# Mutating a nanobody against a minor capsid protein

Target, a minor capsid protein: MSLDFLDSVMDAIENNVDLKDMKLRTAILKPESIALLLTPNNDKQGYQDGSYERSFSFNLNASSKQEMKVIDVLNAISAYFDNAEIDSIQSQNGSFVLEDKETTSVTNIVSVSDDGTFIYSAGFKIKLYIESEEK

Starting nanobody, numbered sequentially rather than by an antibody scheme: QVQLVESGGGLVQAGGSLRLSCAASGSIDSIYLNGWYRQAPGKQRDFLAVIPLLQPTEYADSVKGRFTISRDNAKNTAYLQMNSLKVEDTAVYYCAALISNGGQLFYWGQGTQVTVSS

All structures and binding changes described here are computed predictions, not measurements.

## p.Ser30Arg

The first candidate puts arginine at the nanobody's Ser30, a CDR1 residue that only grazes the target's Pro40. Predicted binding is much weaker than for the starting design, which remains the parent. No reliable complex emerges, and so marginal an original contact does little to explain why.

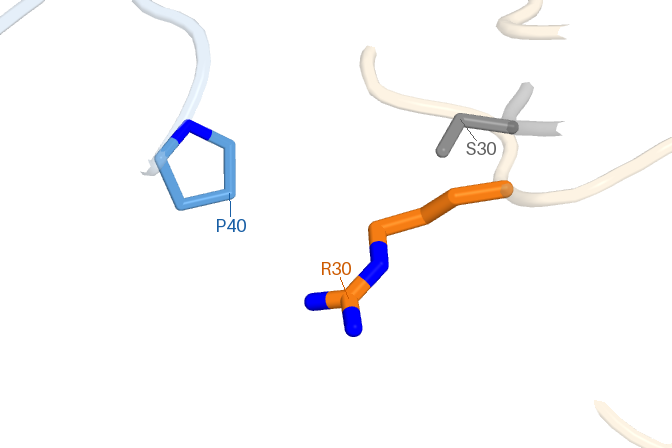
The p.Ser30Arg site beside Pro40, with the old side chain gray, the new one orange and target residues blue. Each close-up shows one of several predicted models, with close polar atoms joined by dashes; the text counts only contacts that most of the models share.

## p.Leu33Trp

Leu33 of CDR1 rests against the target's Leu37. With tryptophan in its place, the nanobody is predicted to bind far worse. The model finds no convincing placement, perhaps because the indole ring needs more room than leucine occupies.

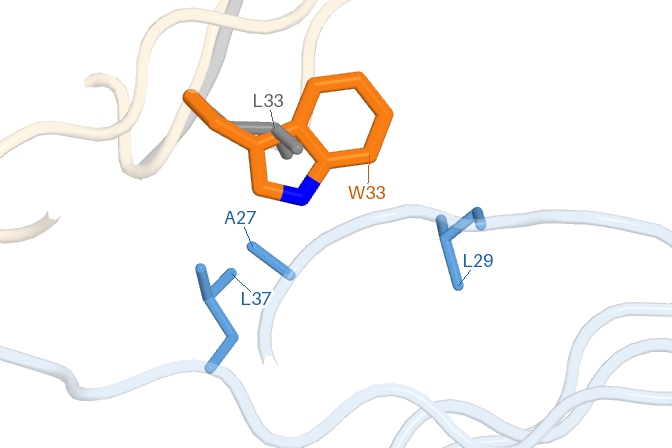
The p.Leu33Trp variant laid onto the parent's pose, with target Ala27, Leu29 and Leu37.

## p.Gln55Leu

In CDR2, Gln55 hydrogen-bonds to the backbone of target Leu36 and Leu38 and lies against Leu37 and Leu38. Replacing it with leucine makes predicted binding much weaker. The binding geometry becomes uncertain. Although leucine might seem at home among these hydrophobic neighbors, it cannot satisfy the strand's polar backbone, which probably matters more.

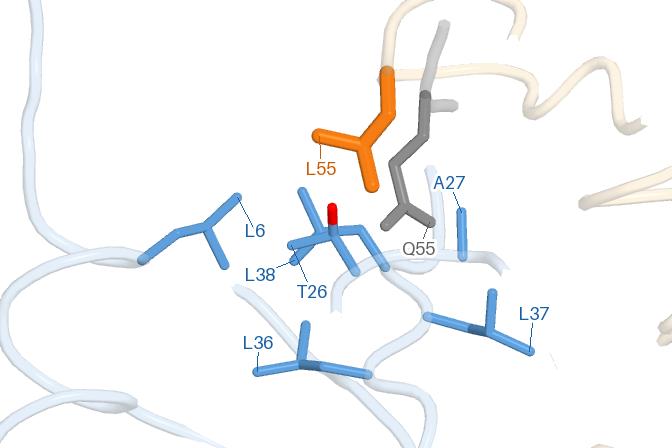
The p.Gln55Leu site with target Leu36, Leu37 and Leu38.

## p.Leu105Gly

This mutation removes the side chain of Leu105, a CDR3 residue that leans on target Val110. Predicted binding is stronger, and the candidate becomes the parent.

Gly105 hardly reaches Val110, but the neighboring Gln104 now settles against it, while the nanobody's Leu98 eases away from target Leu37. Glycine's small size and flexible backbone may let the loop seat itself more favorably.

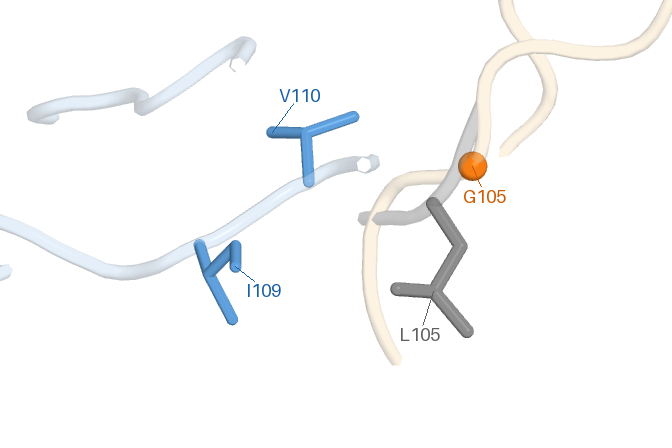
The p.Leu105Gly site with target Ile109 and Val110.

## p.Gln104His

In the new parent, Gln104 touches target Val110 and hydrogen-bonds to Asn59, Asn61 and Ser121. A histidine here is predicted to bind far worse. His104 merely rests on Asn59, and the return of the nanobody's Leu98 to target Leu37 does not compensate. The rigid ring probably cannot position its donor and acceptor as glutamine's flexible amide does.

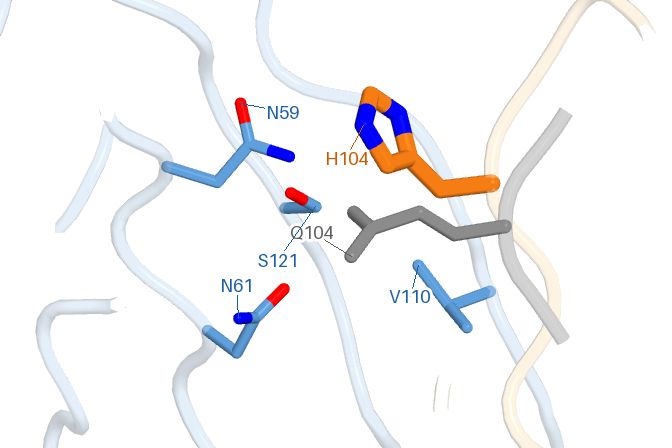
The p.Gln104His site with target Asn59, Asn61, Val110 and Ser121.

## p.Leu54Val

Leu54 of CDR2 spans the target's Leu38, Thr39 and Pro40. When it is shortened to valine, predicted binding is weaker. Only the Leu38 contact survives, suggesting that hydrophobic character is insufficient without the reach to cover the adjoining target loop.

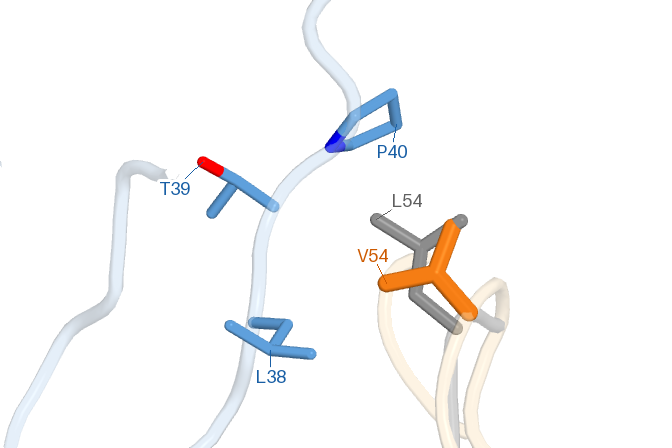
The p.Leu54Val site with target Leu38, Thr39 and Pro40.

## p.Gly105Tyr

Tyrosine is tried at the parent's Gly105, which just brushes target Val110. The candidate is predicted to bind worse. Tyr105 finds no lasting partner, and Gln104 comes off Val110, although the nanobody's Phe47 and Leu98 gain contact with target Lys30 and Leu37, respectively. As with the original leucine, bulk here seems to hinder the seating of CDR3.

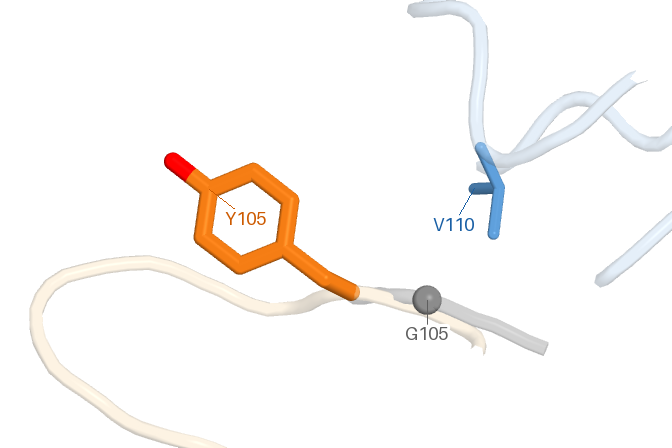
The p.Gly105Tyr site beside target Val110.

## p.Glu58Val

The parent's Glu58, in CDR2, lies against target Ile28 and hydrogen-bonds to Thr26. Valine at this position gives weaker predicted binding. It keeps the Ile28 contact but offers no hydrogen-bond acceptor, so losing the link to Thr26 is a plausible cause.

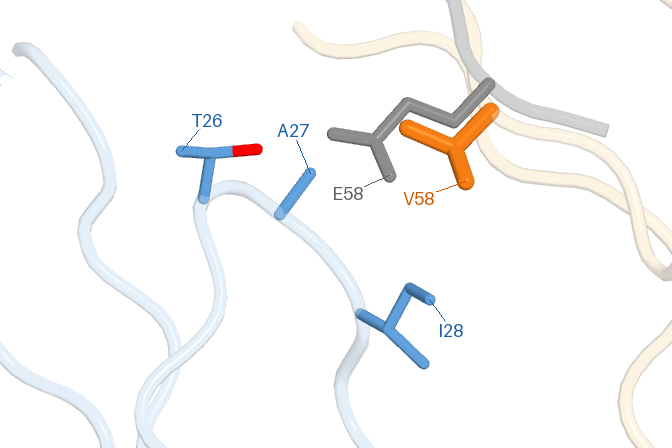
The p.Glu58Val site with target Thr26, Ala27 and Ile28.

## p.Leu53Asp

Aspartate replaces Leu53, a CDR2 residue that sits against target Pro40. Predicted binding is essentially unchanged, and the parent is retained. Asp53 makes no persistent contact with the target, implying that the leucine contributes little or that its loss is offset in a way the contacts do not reveal.

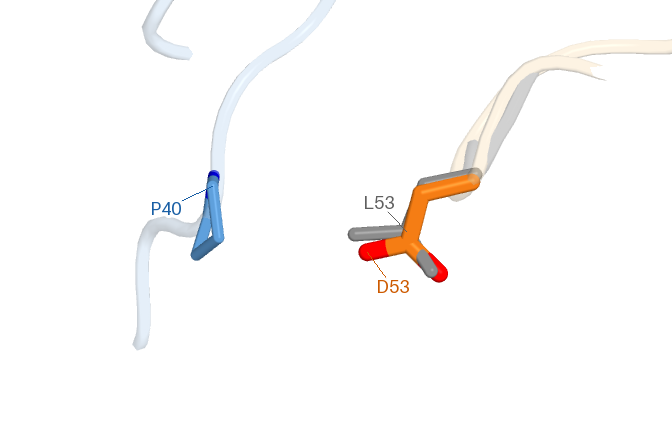
The p.Leu53Asp site beside target Pro40.

## p.Glu58Pro

Glu58, the partner of target Thr26 and Ile28, now becomes proline. This nanobody is predicted to bind much worse, and its position on the target is unresolved. Like valine, proline lacks the carboxylate. It also restricts the backbone and removes an amide hydrogen, which may distort this end of CDR2.

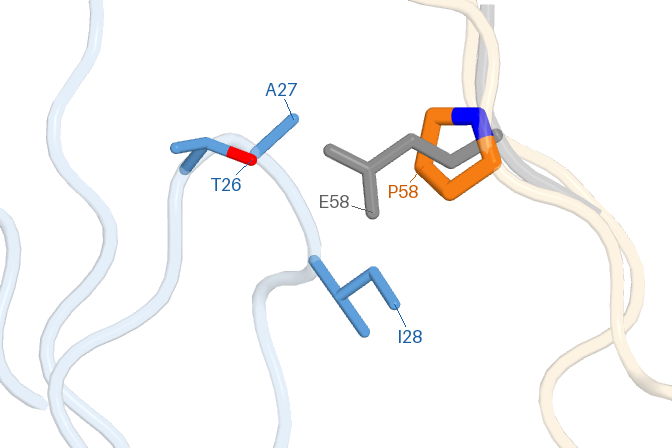
The p.Glu58Pro variant laid onto the parent's pose, with target Thr26, Ala27 and Ile28.

## p.Pro52Ile

Pro52 of CDR2 contacts target Leu37 in the parent and is exchanged for isoleucine. Predicted binding is far weaker. Without a trustworthy complex the reason is tentative, but proline's compact ring may shape the loop that presents Leu54 and Gln55 to the target.

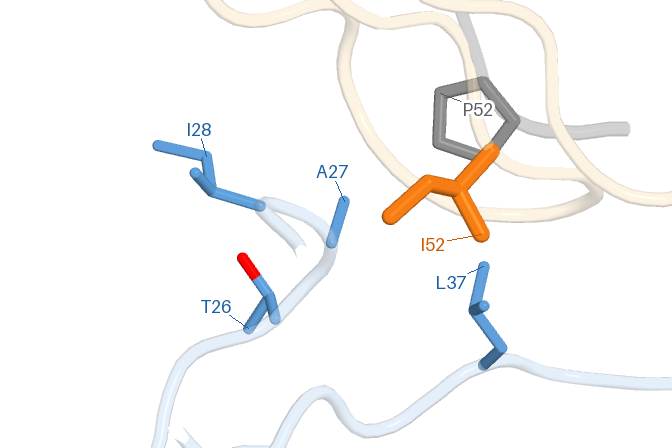
The p.Pro52Ile variant laid onto the parent's pose, with target Thr26, Ala27, Ile28 and Leu37.

## p.Leu98Gly

Leu98 in CDR3 only skims target Leu37, Asn61 and Val110. Cut back to glycine, it yields a candidate predicted to bind worse.

Gly98 has no stable target contact, and the effects spread. The nanobody's Leu54 leaves target Pro40, while its Glu58 and Gln104 lose their hydrogen bonds to Thr26 and Asn61, respectively. New contacts from nanobody Tyr32, Phe47 and Phe106 do not make up the difference. Even a loosely fitting leucine apparently fills useful space.

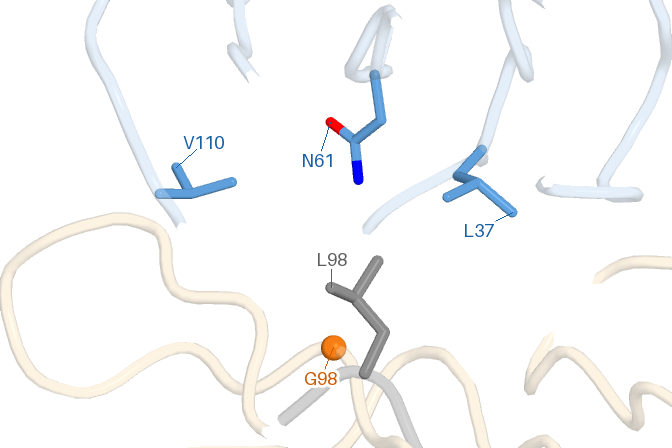
The p.Leu98Gly site with target Leu37, Asn61 and Val110.

## p.Leu98Phe

The same Leu98, in light contact with target Leu37, Asn61 and Val110, is enlarged to phenylalanine. The result is predicted to bind better and takes over as the parent.

Phe98 lies against target Leu37, Asn59 and Asn61. Elsewhere, nanobody Phe47 meets target Lys30, Phe106 meets Val110, and Trp108 hydrogen-bonds to Ser111. Gln104 gives up its contacts with Asn61, Val110 and Ser121. The progression from glycine through leucine to phenylalanine suggests that filling this space is worth more than those lost interactions.

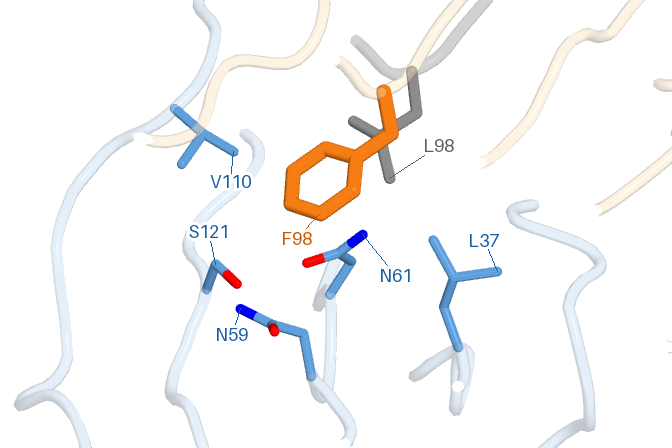
The p.Leu98Phe site with target Leu37, Asn59, Asn61, Val110 and Ser121.

## p.Leu54Phe

Phenylalanine is next placed at Leu54, which still covers target Leu38, Thr39 and Pro40. Predicted binding is weaker than the parent's. Phe54 touches the same residues and the nanobody's Phe98 gains target Val110, so the contacts do not explain the decline. Together with the valine result, it suggests that leucine's particular shape suits this surface.

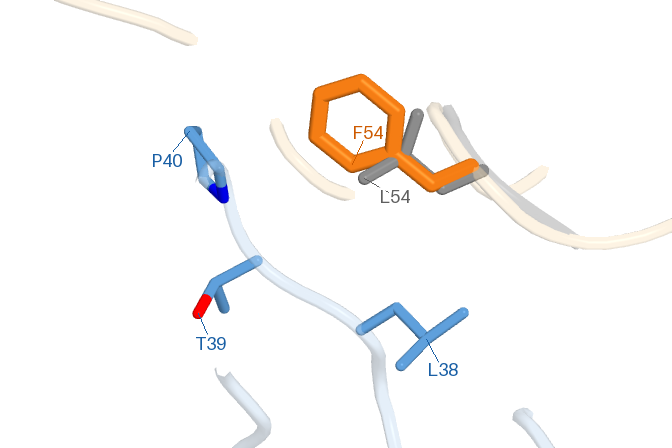
The p.Leu54Phe site with target Leu38, Thr39 and Pro40.

## p.Leu33Trp revisited

Leu33, still against target Leu37, is changed to tryptophan in the parent carrying Gly105 and Phe98. Predicted binding is again much weaker. This time Trp33 is seen touching target Leu29 as well as Leu37, but the nanobody shifts and its Trp108 loses the hydrogen bond to target Ser111. The larger ring appears to fit only by displacing the rest of the interface.

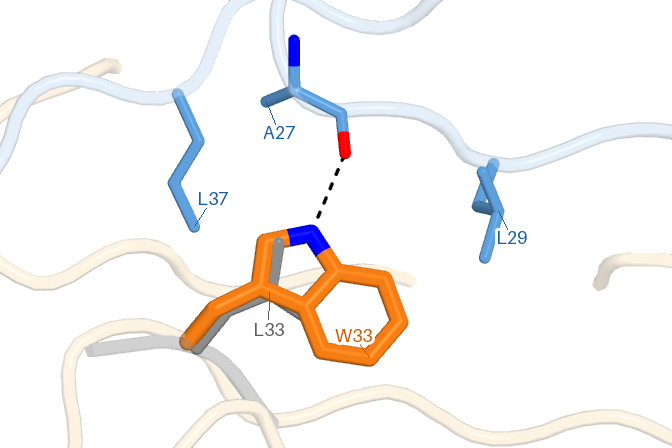
The p.Leu33Trp site with target Ala27, Leu29 and Leu37.

## p.Gln55Asp

Aspartate replaces Gln55, which contacts target Leu37 and Leu38 and bonds to the backbone at Leu36 and Leu38. The candidate is predicted to bind far worse.

Asp55 retains only the interactions with Leu38, while the nanobody's Leu33 picks up target Ala27. Aspartate is shorter than glutamine, and its charged side chain accepts hydrogen bonds without donating them. Since leucine also fares poorly, the site seems to need both the reach and the dual bonding ability of glutamine.

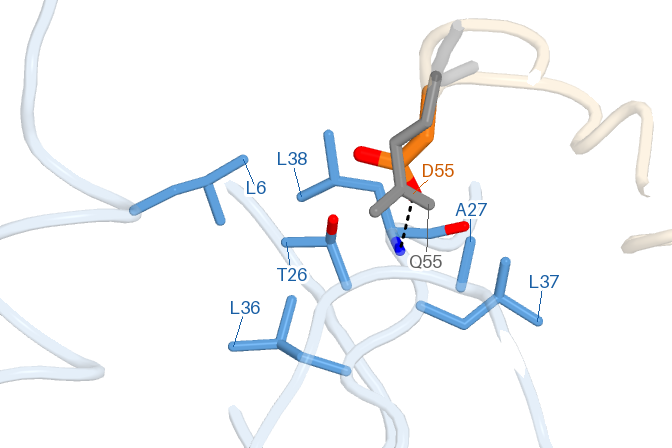
The p.Gln55Asp site with target Ala27, Leu36, Leu37 and Leu38.

## p.Phe106Tyr

Phe106 in CDR3 nestles against target Leu29, Val110 and Ile119, and its backbone hydrogen-bonds to that of Val110. With a hydroxyl added to make tyrosine, predicted binding is stronger, and the mutation is kept. Tyr106 preserves all these interactions and shows no new one, leaving the source of the gain unexplained.

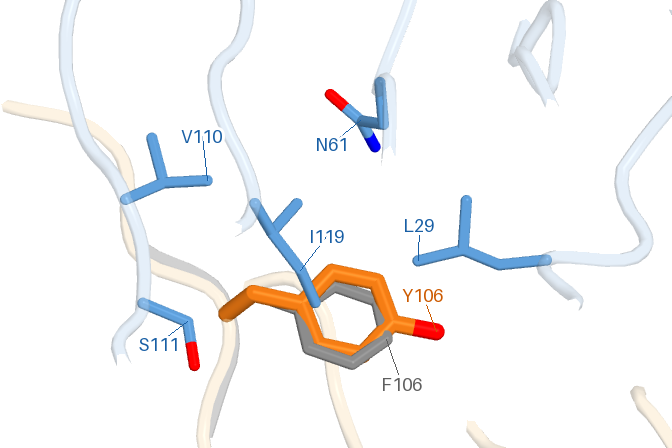
The p.Phe106Tyr site with target Leu29, Asn61, Val110, Ser111 and Ile119.

## The resulting design

The best design combines p.Leu98Phe, p.Leu105Gly and p.Phe106Tyr, all in CDR3. It is predicted to bind far better than the starting nanobody, with a confidently modelled interface.

Final sequence: QVQLVESGGGLVQAGGSLRLSCAASGSIDSIYLNGWYRQAPGKQRDFLAVIPLLQPTEYADSVKGRFTISRDNAKNTAYLQMNSLKVEDTAVYYCAAFISNGGQGYYWGQGTQVTVSS

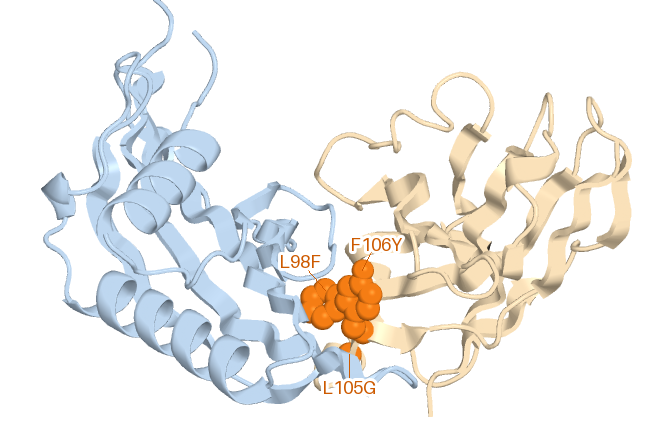
The final complex, with the target pale blue, the nanobody pale orange and side chains that differ from the start as orange spheres.

## What the target asks of a binder

Along the target's Leu36 to Pro40 stretch, the predictions favor a precise fit: glutamine at binder position 55 to bond with the backbone, leucines at 33 and 54, and proline at 52. Position 53 is more forgiving and tolerates aspartate. Glutamate is preferred at 58, beside target Thr26 and Ile28. The binder's Tyr32, Tyr37 and Phe47 also contact the target but remain untested.

In CDR3, the predictions favor phenylalanine at 98 against target Leu37, Asn59 and Asn61, glutamine at 104 bonding to Asn59, glycine at 105, and tyrosine at 106 over target Leu29, Val110 and Ile119.

They argue against extra bulk at binder positions 33, 54 and 105, smaller side chains at 54 and 98, arginine at 30, proline at 58, and replacements that sacrifice the amide of Gln55 or Gln104. Added size is favored where the existing side chain fits loosely and room remains, as at position 98.